# A nanobody interface on the molybdopterin synthase sulfur carrier subunit

The starting design was a 113-residue nanobody (VHH) directed at the molybdopterin synthase sulfur carrier subunit from Flavobacteriaceae. Nothing here was measured: every structure and every outcome is a computed prediction.

Target sequence: MEVKLIYHGKLAELMKFATEPFHTEALTAADLSSELLKLHPELANSTFQLAQKNAIISGHDPISEGTIDIFPPFSGG

Starting design: QVQLQESGGGLVQAGGSLRLSCAASGNSLRGYPMGWYRQAPGKEREFVAAIDNDGDTYYADSVKGRFTISRDNAKNTVYLQMNSLKPEDTAVYYCASIVPGYWGQGTQVTVSS

Computed backbone of the complex, before any changes:
């Protein structure tokens, strides 16, 4: 599936960009998180949250095509 | 909700080894990338090691070759094996889930010369 990753706040500074189109075979937030860490190991430097359709997603929560927002801790929720 | 508790810290001479444990309760760690972070007095918290869902591991350059992160999903526990310890490794060590960020209380590691 195709997703558009949007890095918010200090994560965009850490990544040196804010938006990343991404093809994923992941079906859950947990599997996507592991793919992101493989692609961008620097994300391990701080914790982060995933959100889709205005809801925080984690663990076995399903993901769908479209935008996935990536927030640093405490930057909004 | 996940509650994380670190243990295994203490005082050790340079060149020694320690094994830290991070026990989770309230939820399973399966499916969550986990990490170890540390904070020395007067410094910002820094990344030490991470282990993802697939078991791939990641290390800060300062600890590569000396530290090993692992997980035991049956015991709901993450470990940090620390070898060849140096005085600059002295810090409070924190276990955390990386996504989302749940943090433990920390365990003190002090390495004397």
């Amino acid at each position: 599936m195709e997703v558009k990753l949007i890095y918010h706040g200090k994560l965009a500074e850490l990544m040196k960009f804010a938006t990343e189109p991404f093809h994923t075979e992941a079906l859950t937030a947990a599997d996507l998180s592991s793919e992101l860490l493989k692609l961008h190991p620097e994300l391990a430097n701080s914790t982060f949250q995933l959100a889709q359709k205005n809801a925080i997603i984690s663990g076995h929560d399903p993901i769908s095509e479209g935008t996935i927002d990536i927030f640093p801790p405490f930057s909004g929720g | 909700q996940v509650q994380l508790q670190e243990s295994g810290g203490g005082l050790v001479q340079a060149g020694g080894s320690l094994r830290l444990s991070c026990a989770a309760s309230g939820n399973s760690l399966r499916g969550y990338p986990m990490g170890w972070y540390r904070q020395a007095p007067g410094k910002e918290r820094e990344f030490v090691a991470a282990i993802d869902n697939d078991g791939d591991t990641y290390y800060a350059d300062s600890v590569k070759g000396r530290f090993t992160i692992s997980r035991d999903n049956a015991k709901n526990t993450v470990y940090l094996q620390m070898n060849s310890l140096k005085p600059e490794d002295t810090a409070v060590y924190y276990c955390a889930s990386i996504v989302p960020g749940y943090w433990g209380q920390g365990t003190q590691v002090t390495v004397s010369s």

Numbering runs sequentially along each chain rather than by an antibody scheme.

The binder's CDR2 lay against a target helix, where its Asp52, Asp54 and Asp56 formed salt bridges with target Lys38. In CDR3, Ile98 made a backbone-to-backbone hydrogen bond with target Phe48, and Val99 packed against that residue. CDR1 touched target Leu37 and Gly59, while framework residues Tyr37, Phe47 and Trp103 met the target between Ala44 and Thr47.

Each trial made two swaps in the binder and was compared with the parent, the best design up to that point.

## CDR3 and its neighbouring loops

Trial 1 introduced p.Pro100Asp and p.Gly101Asp, which together were predicted to be beneficial. Pro100 had rested on target Gln49 and Ser58. Asp100 kept the Ser58 contact and hydrogen-bonded to the backbones of target Phe48 and Gly59, plausibly helped by having the backbone NH that proline lacks. Asp101 hydrogen-bonded to target Thr47, which glycine had only grazed. CDR1 also gained hydrogen bonds to target Gly59 and His60. This variant became the parent.

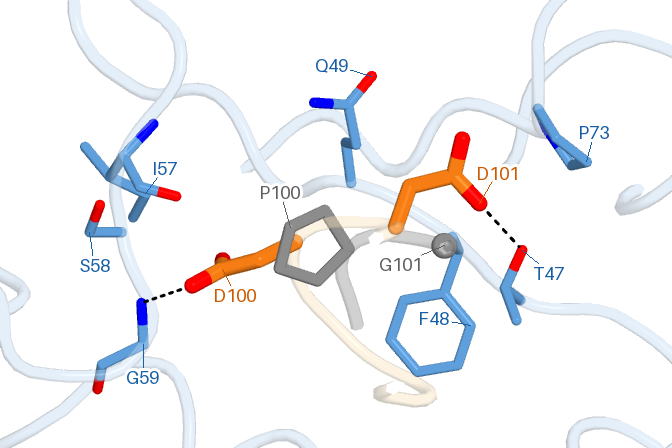
The p.Pro100Asp and p.Gly101Asp swaps, with old side chains in gray, new ones in orange and target residues, including Thr47, Phe48 and Gly59, in blue. These views use one predicted model apiece and draw its polar contacts as dashes; the description keeps to bonds found in a majority of the models.

In trial 2, p.Tyr58Leu with p.Val99Tyr was predicted to be severely damaging. The binder's Tyr58 had covered target Leu37 and Pro41, and Val99 had fitted against target Ala30, Ser33 and Phe48. The variant could not be placed reliably, so lost ring packing and crowding at position 99 both remained possible causes.

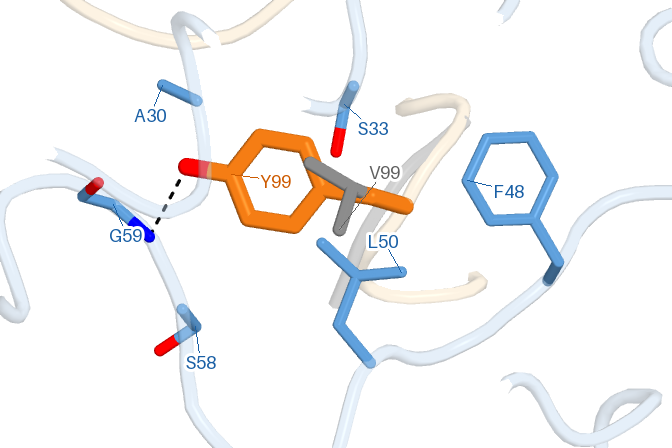
The p.Val99Tyr swap with target Ala30, Ser33, Phe48 and Leu50.

Computed binding went down in trial 3, with p.Asp52Phe and p.Asp100Leu. In CDR2, Phe52 packed on target Leu37 and Lys38 but gave up the salt bridge. In CDR3, Leu100 lost the hydrogen bonds of aspartate and hardly reached the target, and the pose shifted. Hydrophobic contact apparently did not repay the lost polar bonds.

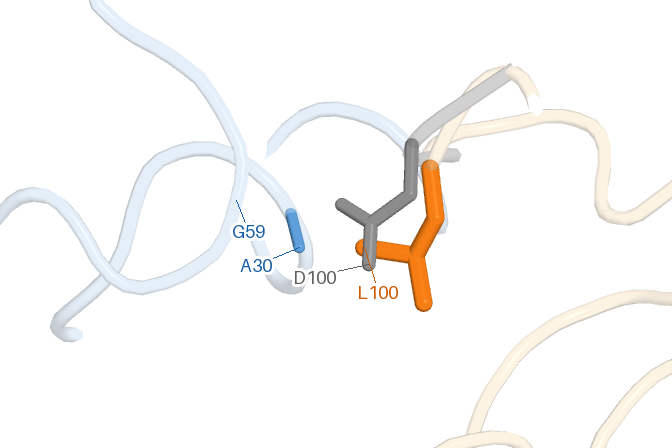
The p.Asp100Leu swap with target Ala30 and Gly59, the old binder overlaid on the new pose.

Trial 4 paired p.Tyr32Arg with p.Ala96Ser and was predicted to be very harmful, yielding no dependable binding mode. CDR1's Tyr32 had packed on target Ala30, Gly59 and His60 and bonded to that loop's backbone, whereas CDR3's Ala96 only brushed target Thr47. Replacing the flat ring with a flexible, charged chain seemed the likelier cause.

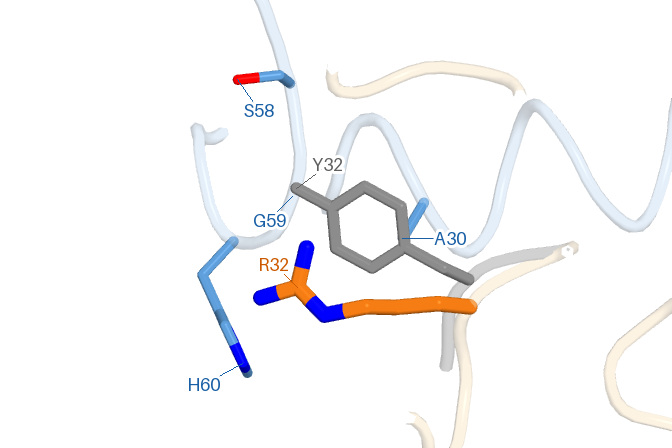
The p.Tyr32Arg swap with target Ala30, Gly59 and His60.

## The helix face and its borders

The CDR2 swaps of trial 5, p.Asp52Arg and p.Asp56Gln, were predicted to be strongly deleterious, and no trustworthy pose emerged. Both aspartates had paired with target Lys38. Glutamine removed one negative charge and arginine reversed the other, probably repelling the lysine.

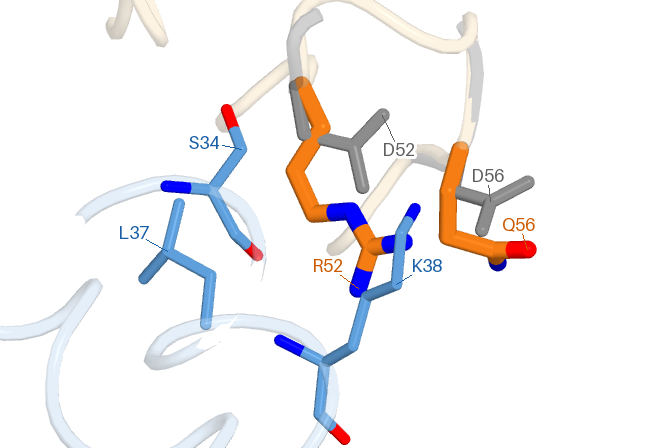
The p.Asp52Arg and p.Asp56Gln swaps with target Ser34, Leu37 and Lys38, the variant overlaid on the parent's pose.

With p.Tyr32Val and p.Pro33Tyr in trial 6, computed binding fell sharply and the placement became uncertain. Valine offered neither the reach nor the hydroxyl of the binder's Tyr32. A bulky ring may also have fitted poorly where the compact Pro33 had met target Leu37.

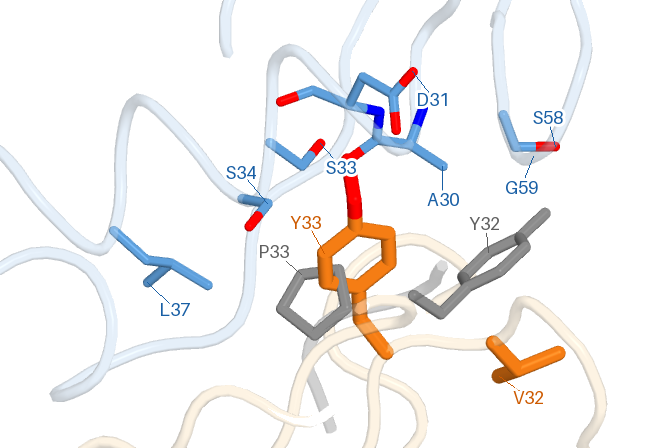
The p.Tyr32Val and p.Pro33Tyr swaps with target Ala30, Ser33, Leu37 and Gly59.

Trial 7, p.Gly31Tyr plus p.Ile98Leu, was predicted to be harmful. Like the glycine before it, Tyr31 in CDR1 made only glancing contact. Leu98 kept the backbone bond to target Phe48 and the contact with target Leu37, but packed on target Ala44 instead of Phe48. CDR1 lost hydrogen bonds to target Gly59 and His60, which may have added to the cost.

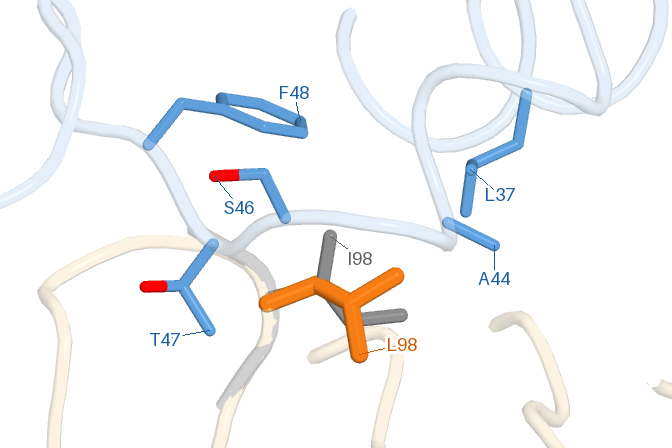
The p.Ile98Leu swap with target Leu37, Ala44 and Phe48.

In trial 8, p.Gly31Ala and p.Ser97Lys were predicted to be highly damaging, leaving no credible pose. The binder's Gly31 had lain at the fringe of the target helix, and Ser97 had scarcely met target Thr47. Such faint contacts did not explain the result.

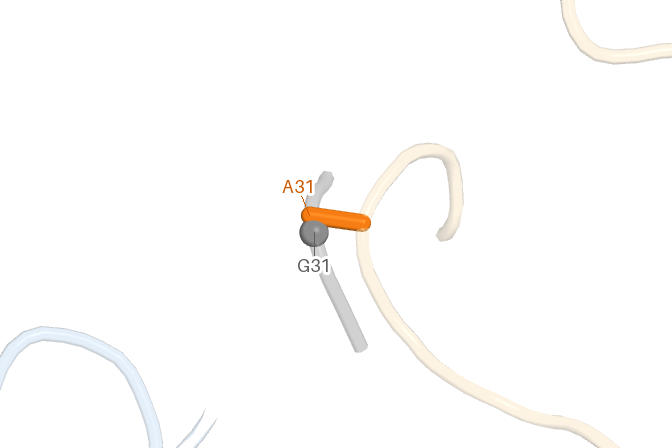
The p.Gly31Ala swap, with no target residue near enough to be drawn.

Trial 9 combined p.Tyr58Asn and p.Asp100Asn, and computed binding went down steeply, again without a settled pose. Asparagine at binder position 58 was probably too small and polar to cover target Leu37 and Pro41. At position 100 it kept the shape of aspartate but dropped the charge, perhaps weakening the bond to target Gly59.

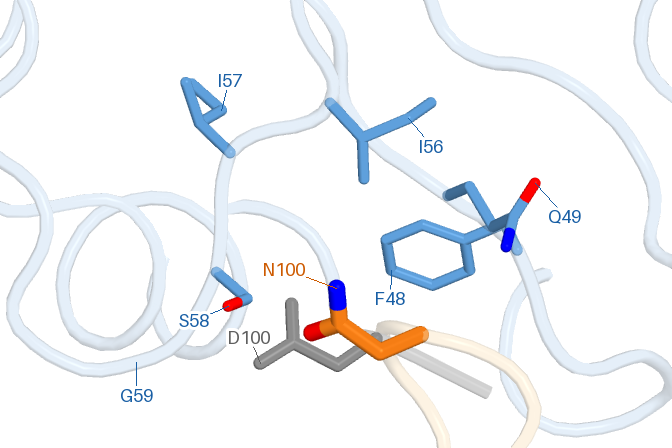
The p.Asp100Asn swap with target Phe48, Ser58 and Gly59.

The p.Asp52Leu and p.Asp100Tyr swaps of trial 10 were predicted to be markedly deleterious. Tyr100 kept the backbone bond to target Phe48 and spread over target Gln49, Ser58 and Gly59. Leu52 packed along the helix but could not form a salt bridge with target Lys38, and CDR1 lost hydrogen bonds. As in trial 3, losing this charge accompanied a poorer prediction.

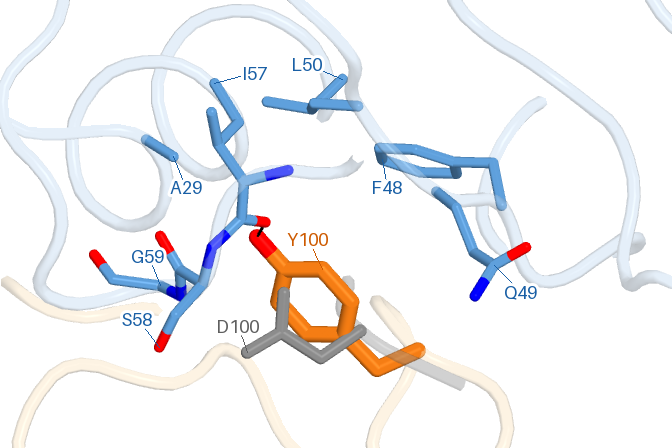
The p.Asp100Tyr swap with target Phe48, Gln49, Ser58 and Gly59.

## CDR1, the CDR2 turn and the strand edge

Trial 11 introduced p.Ser28Thr and p.Asn53Gly, a pair predicted to be strongly advantageous. In CDR1, Thr28 kept serine's backbone hydrogen bond to target His60. In CDR2, Gly53 kept the backbone bond to target Ser34 but shed asparagine's packing there and its bond to target Asp31. The contacts did not explain the gain, although glycine may have eased a tight turn against the helix. Both swaps passed into the new parent.

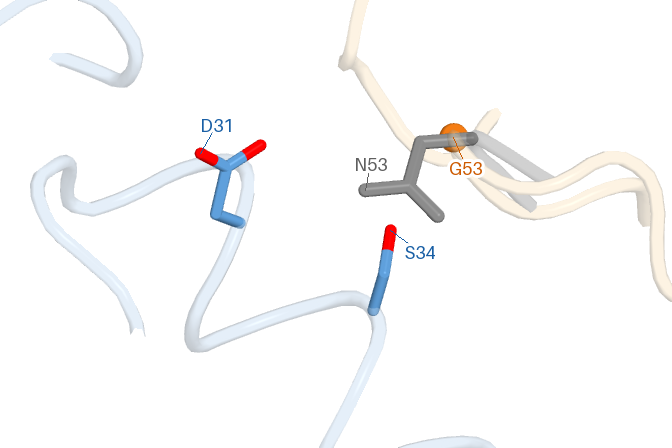
The p.Asn53Gly swap with target Asp31 and Ser34.

In trial 12, p.Thr28Ser with p.Gly53Ser was predicted to be very harmful. Ser28 retained the backbone bond to target His60, and Ser53 even added a hydrogen bond to target Ser34. The loss suggested a preference for threonine at 28, glycine at 53 or both, without separating them.

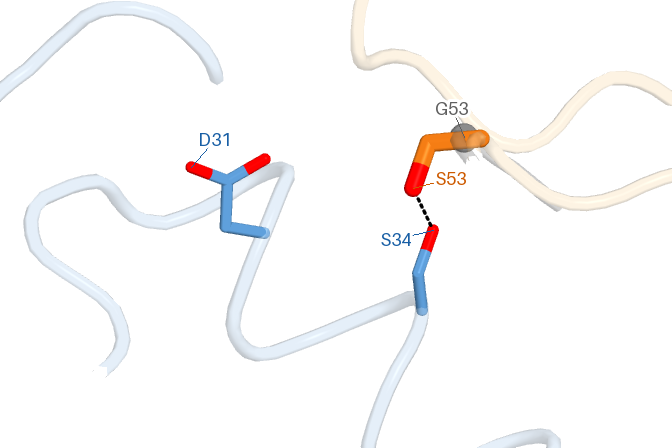
The p.Gly53Ser swap with target Asp31 and Ser34.

Computed binding dropped heavily in trial 13, which carried p.Asp54His and p.Ile98Thr. Thr98 preserved isoleucine's contacts with target Phe48, though with a more polar side chain. His54 no longer reached target Lys38, the salt bridge from Asp52 disappeared too, and Asp100 lost its backbone bond to target Phe48. Disruption of the acidic cluster was a plausible contributor.

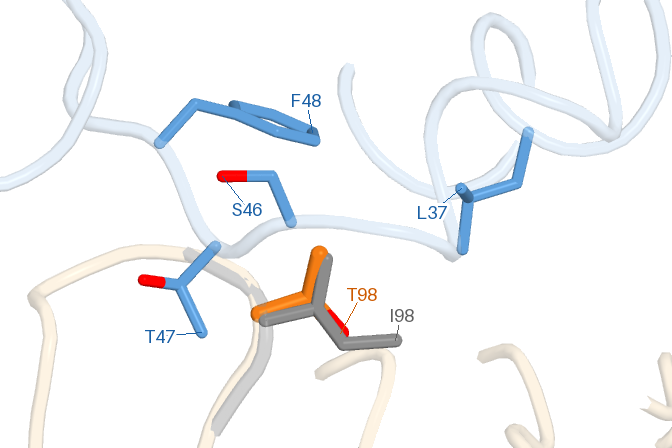
The p.Ile98Thr swap with target Leu37, Thr47 and Phe48.

Trial 14 tested p.Gly53Leu and p.Ile98Phe, which were predicted to be severely deleterious. Leu53 added packing on target Ser34, and Phe98 extended beyond target Phe48 to Leu37, Ala44, Ser46 and Thr47. However, CDR1 lost its hydrogen bonds to target Gly59 and His60, suggesting that the added bulk unsettled the fit elsewhere.

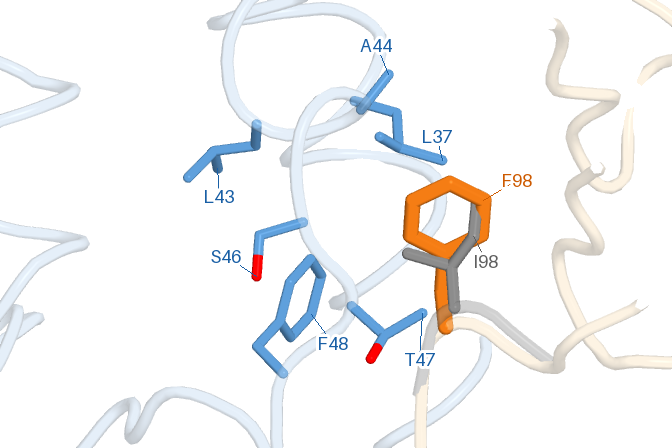
The p.Ile98Phe swap with target Leu37, Ala44, Ser46, Thr47 and Phe48.

## The aromatic contacts and the CDR3 tip

For trial 15, p.Arg30Ser and p.Tyr58Leu, the predicted effect was highly damaging, and no convincing pose was found. CDR1's Arg30 had only skimmed target His60, while Tyr58 had packed on target Leu37 and Pro41. Every variant lacking this tyrosine had lost its pose, which implicated the ring, although it was never swapped alone.

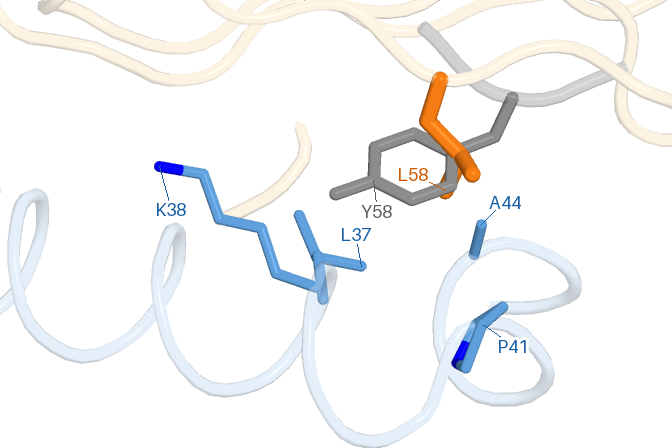
The p.Tyr58Leu swap with target Leu37, Lys38, Pro41 and Ala44.

In trial 16, p.Tyr32Phe and p.Val99Leu were predicted to be deleterious. Phe32 kept tyrosine's packing but, lacking the hydroxyl, lost the hydrogen bond to target Gly59, and Thr28 lost its bond to target His60. Leu99 reached past target Phe48 to Ala29, Ala30, Ser33 and Leu50, apparently without compensating.

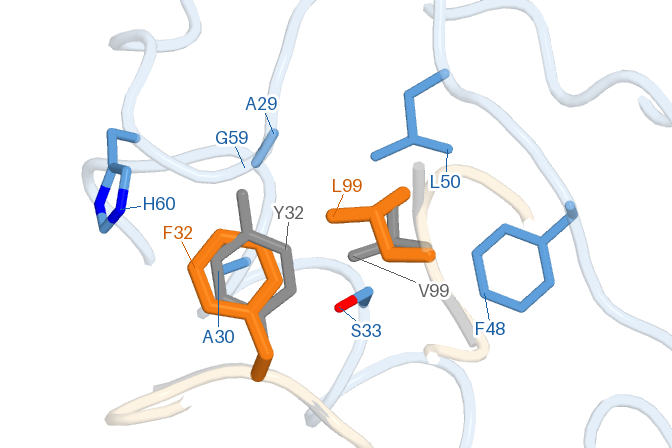
The p.Tyr32Phe and p.Val99Leu swaps with target Ala30, Phe48, Leu50, Gly59 and His60.

Trial 17 changed the same positions, with p.Tyr32Lys and p.Val99Ile, and computed binding went far down. No reliable complex was modelled. Isoleucine was a modest enlargement beside target Phe48, so losing the ring against target Gly59 and His60 seemed more consequential, as with the earlier arginine and valine.

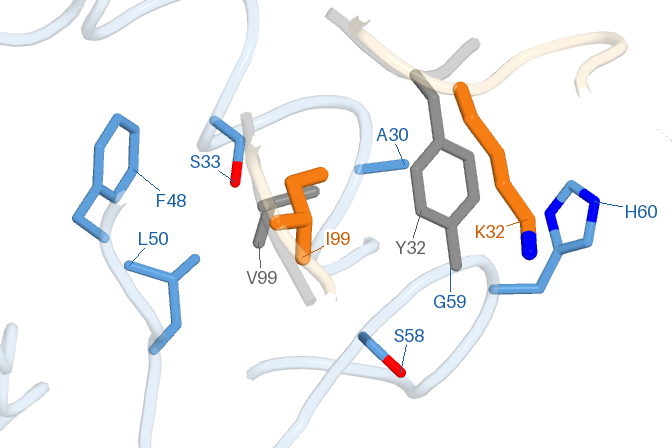
The p.Tyr32Lys and p.Val99Ile swaps with target Ala30, Phe48, Gly59 and His60.

Trial 18, p.Gly53Ser with p.Asp100Pro, was predicted to be strongly harmful and left the pose undefined. Proline could not reproduce aspartate's hydrogen bonds to target Phe48 and Gly59. The starting design had held a pose with Pro100, however, so serine beside target Ser34 may have shared responsibility.

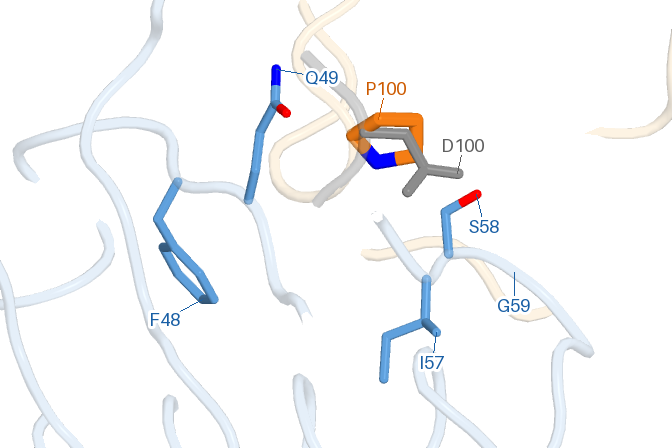
The p.Asp100Pro swap with target Phe48, Ser58 and Gly59.

## The interface as a whole

The best design came from trial 11 and carried p.Ser28Thr, p.Asn53Gly, p.Pro100Asp and p.Gly101Asp. Its interface was modelled with confidence, and its predicted binding was far better than that of the starting design.

Final design: QVQLQESGGGLVQAGGSLRLSCAASGNTLRGYPMGWYRQAPGKEREFVAAIDGDGDTYYADSVKGRFTISRDNAKNTVYLQMNSLKPEDTAVYYCASIVDDYWGQGTQVTVSS

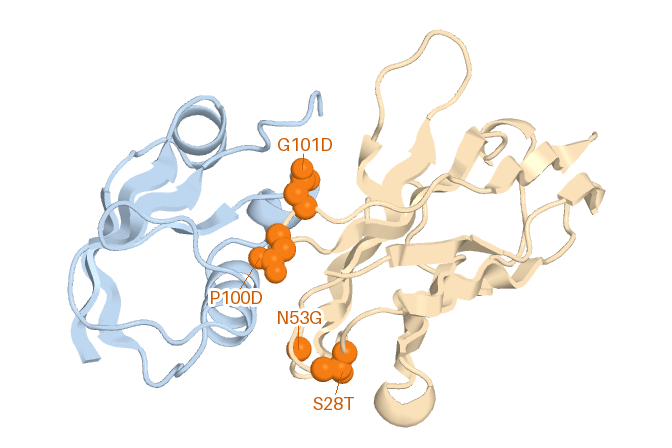
The whole final complex, with the target in pale blue, the binder in pale orange and side chains that differ from the start as orange spheres.

Because all swaps came in pairs, preferences at single positions remain inferences. Along the target helix, the predictions favored binder aspartates at 52, 54 and 56 around Lys38, glycine at 53 against Ser34, and tyrosine at 58 over Leu37 and Pro41. At the target's Thr47–Phe48 edge, they favored compact, branched Ile98 and Val99, followed by hydrogen-bonding Asp100 and Asp101. At the target's Gly59–His60 loop, they favored Thr28 and both the ring and hydroxyl of Tyr32. The framework contacts of Tyr37, Phe47 and Trp103 were retained but never tested.

The predictions argued against removing negative charge near target Lys38, replacing the binder's Tyr32 or Tyr58, and adding bulk at binder positions 53, 98 or 99, especially where extra packing came at the expense of existing salt bridges or hydrogen bonds.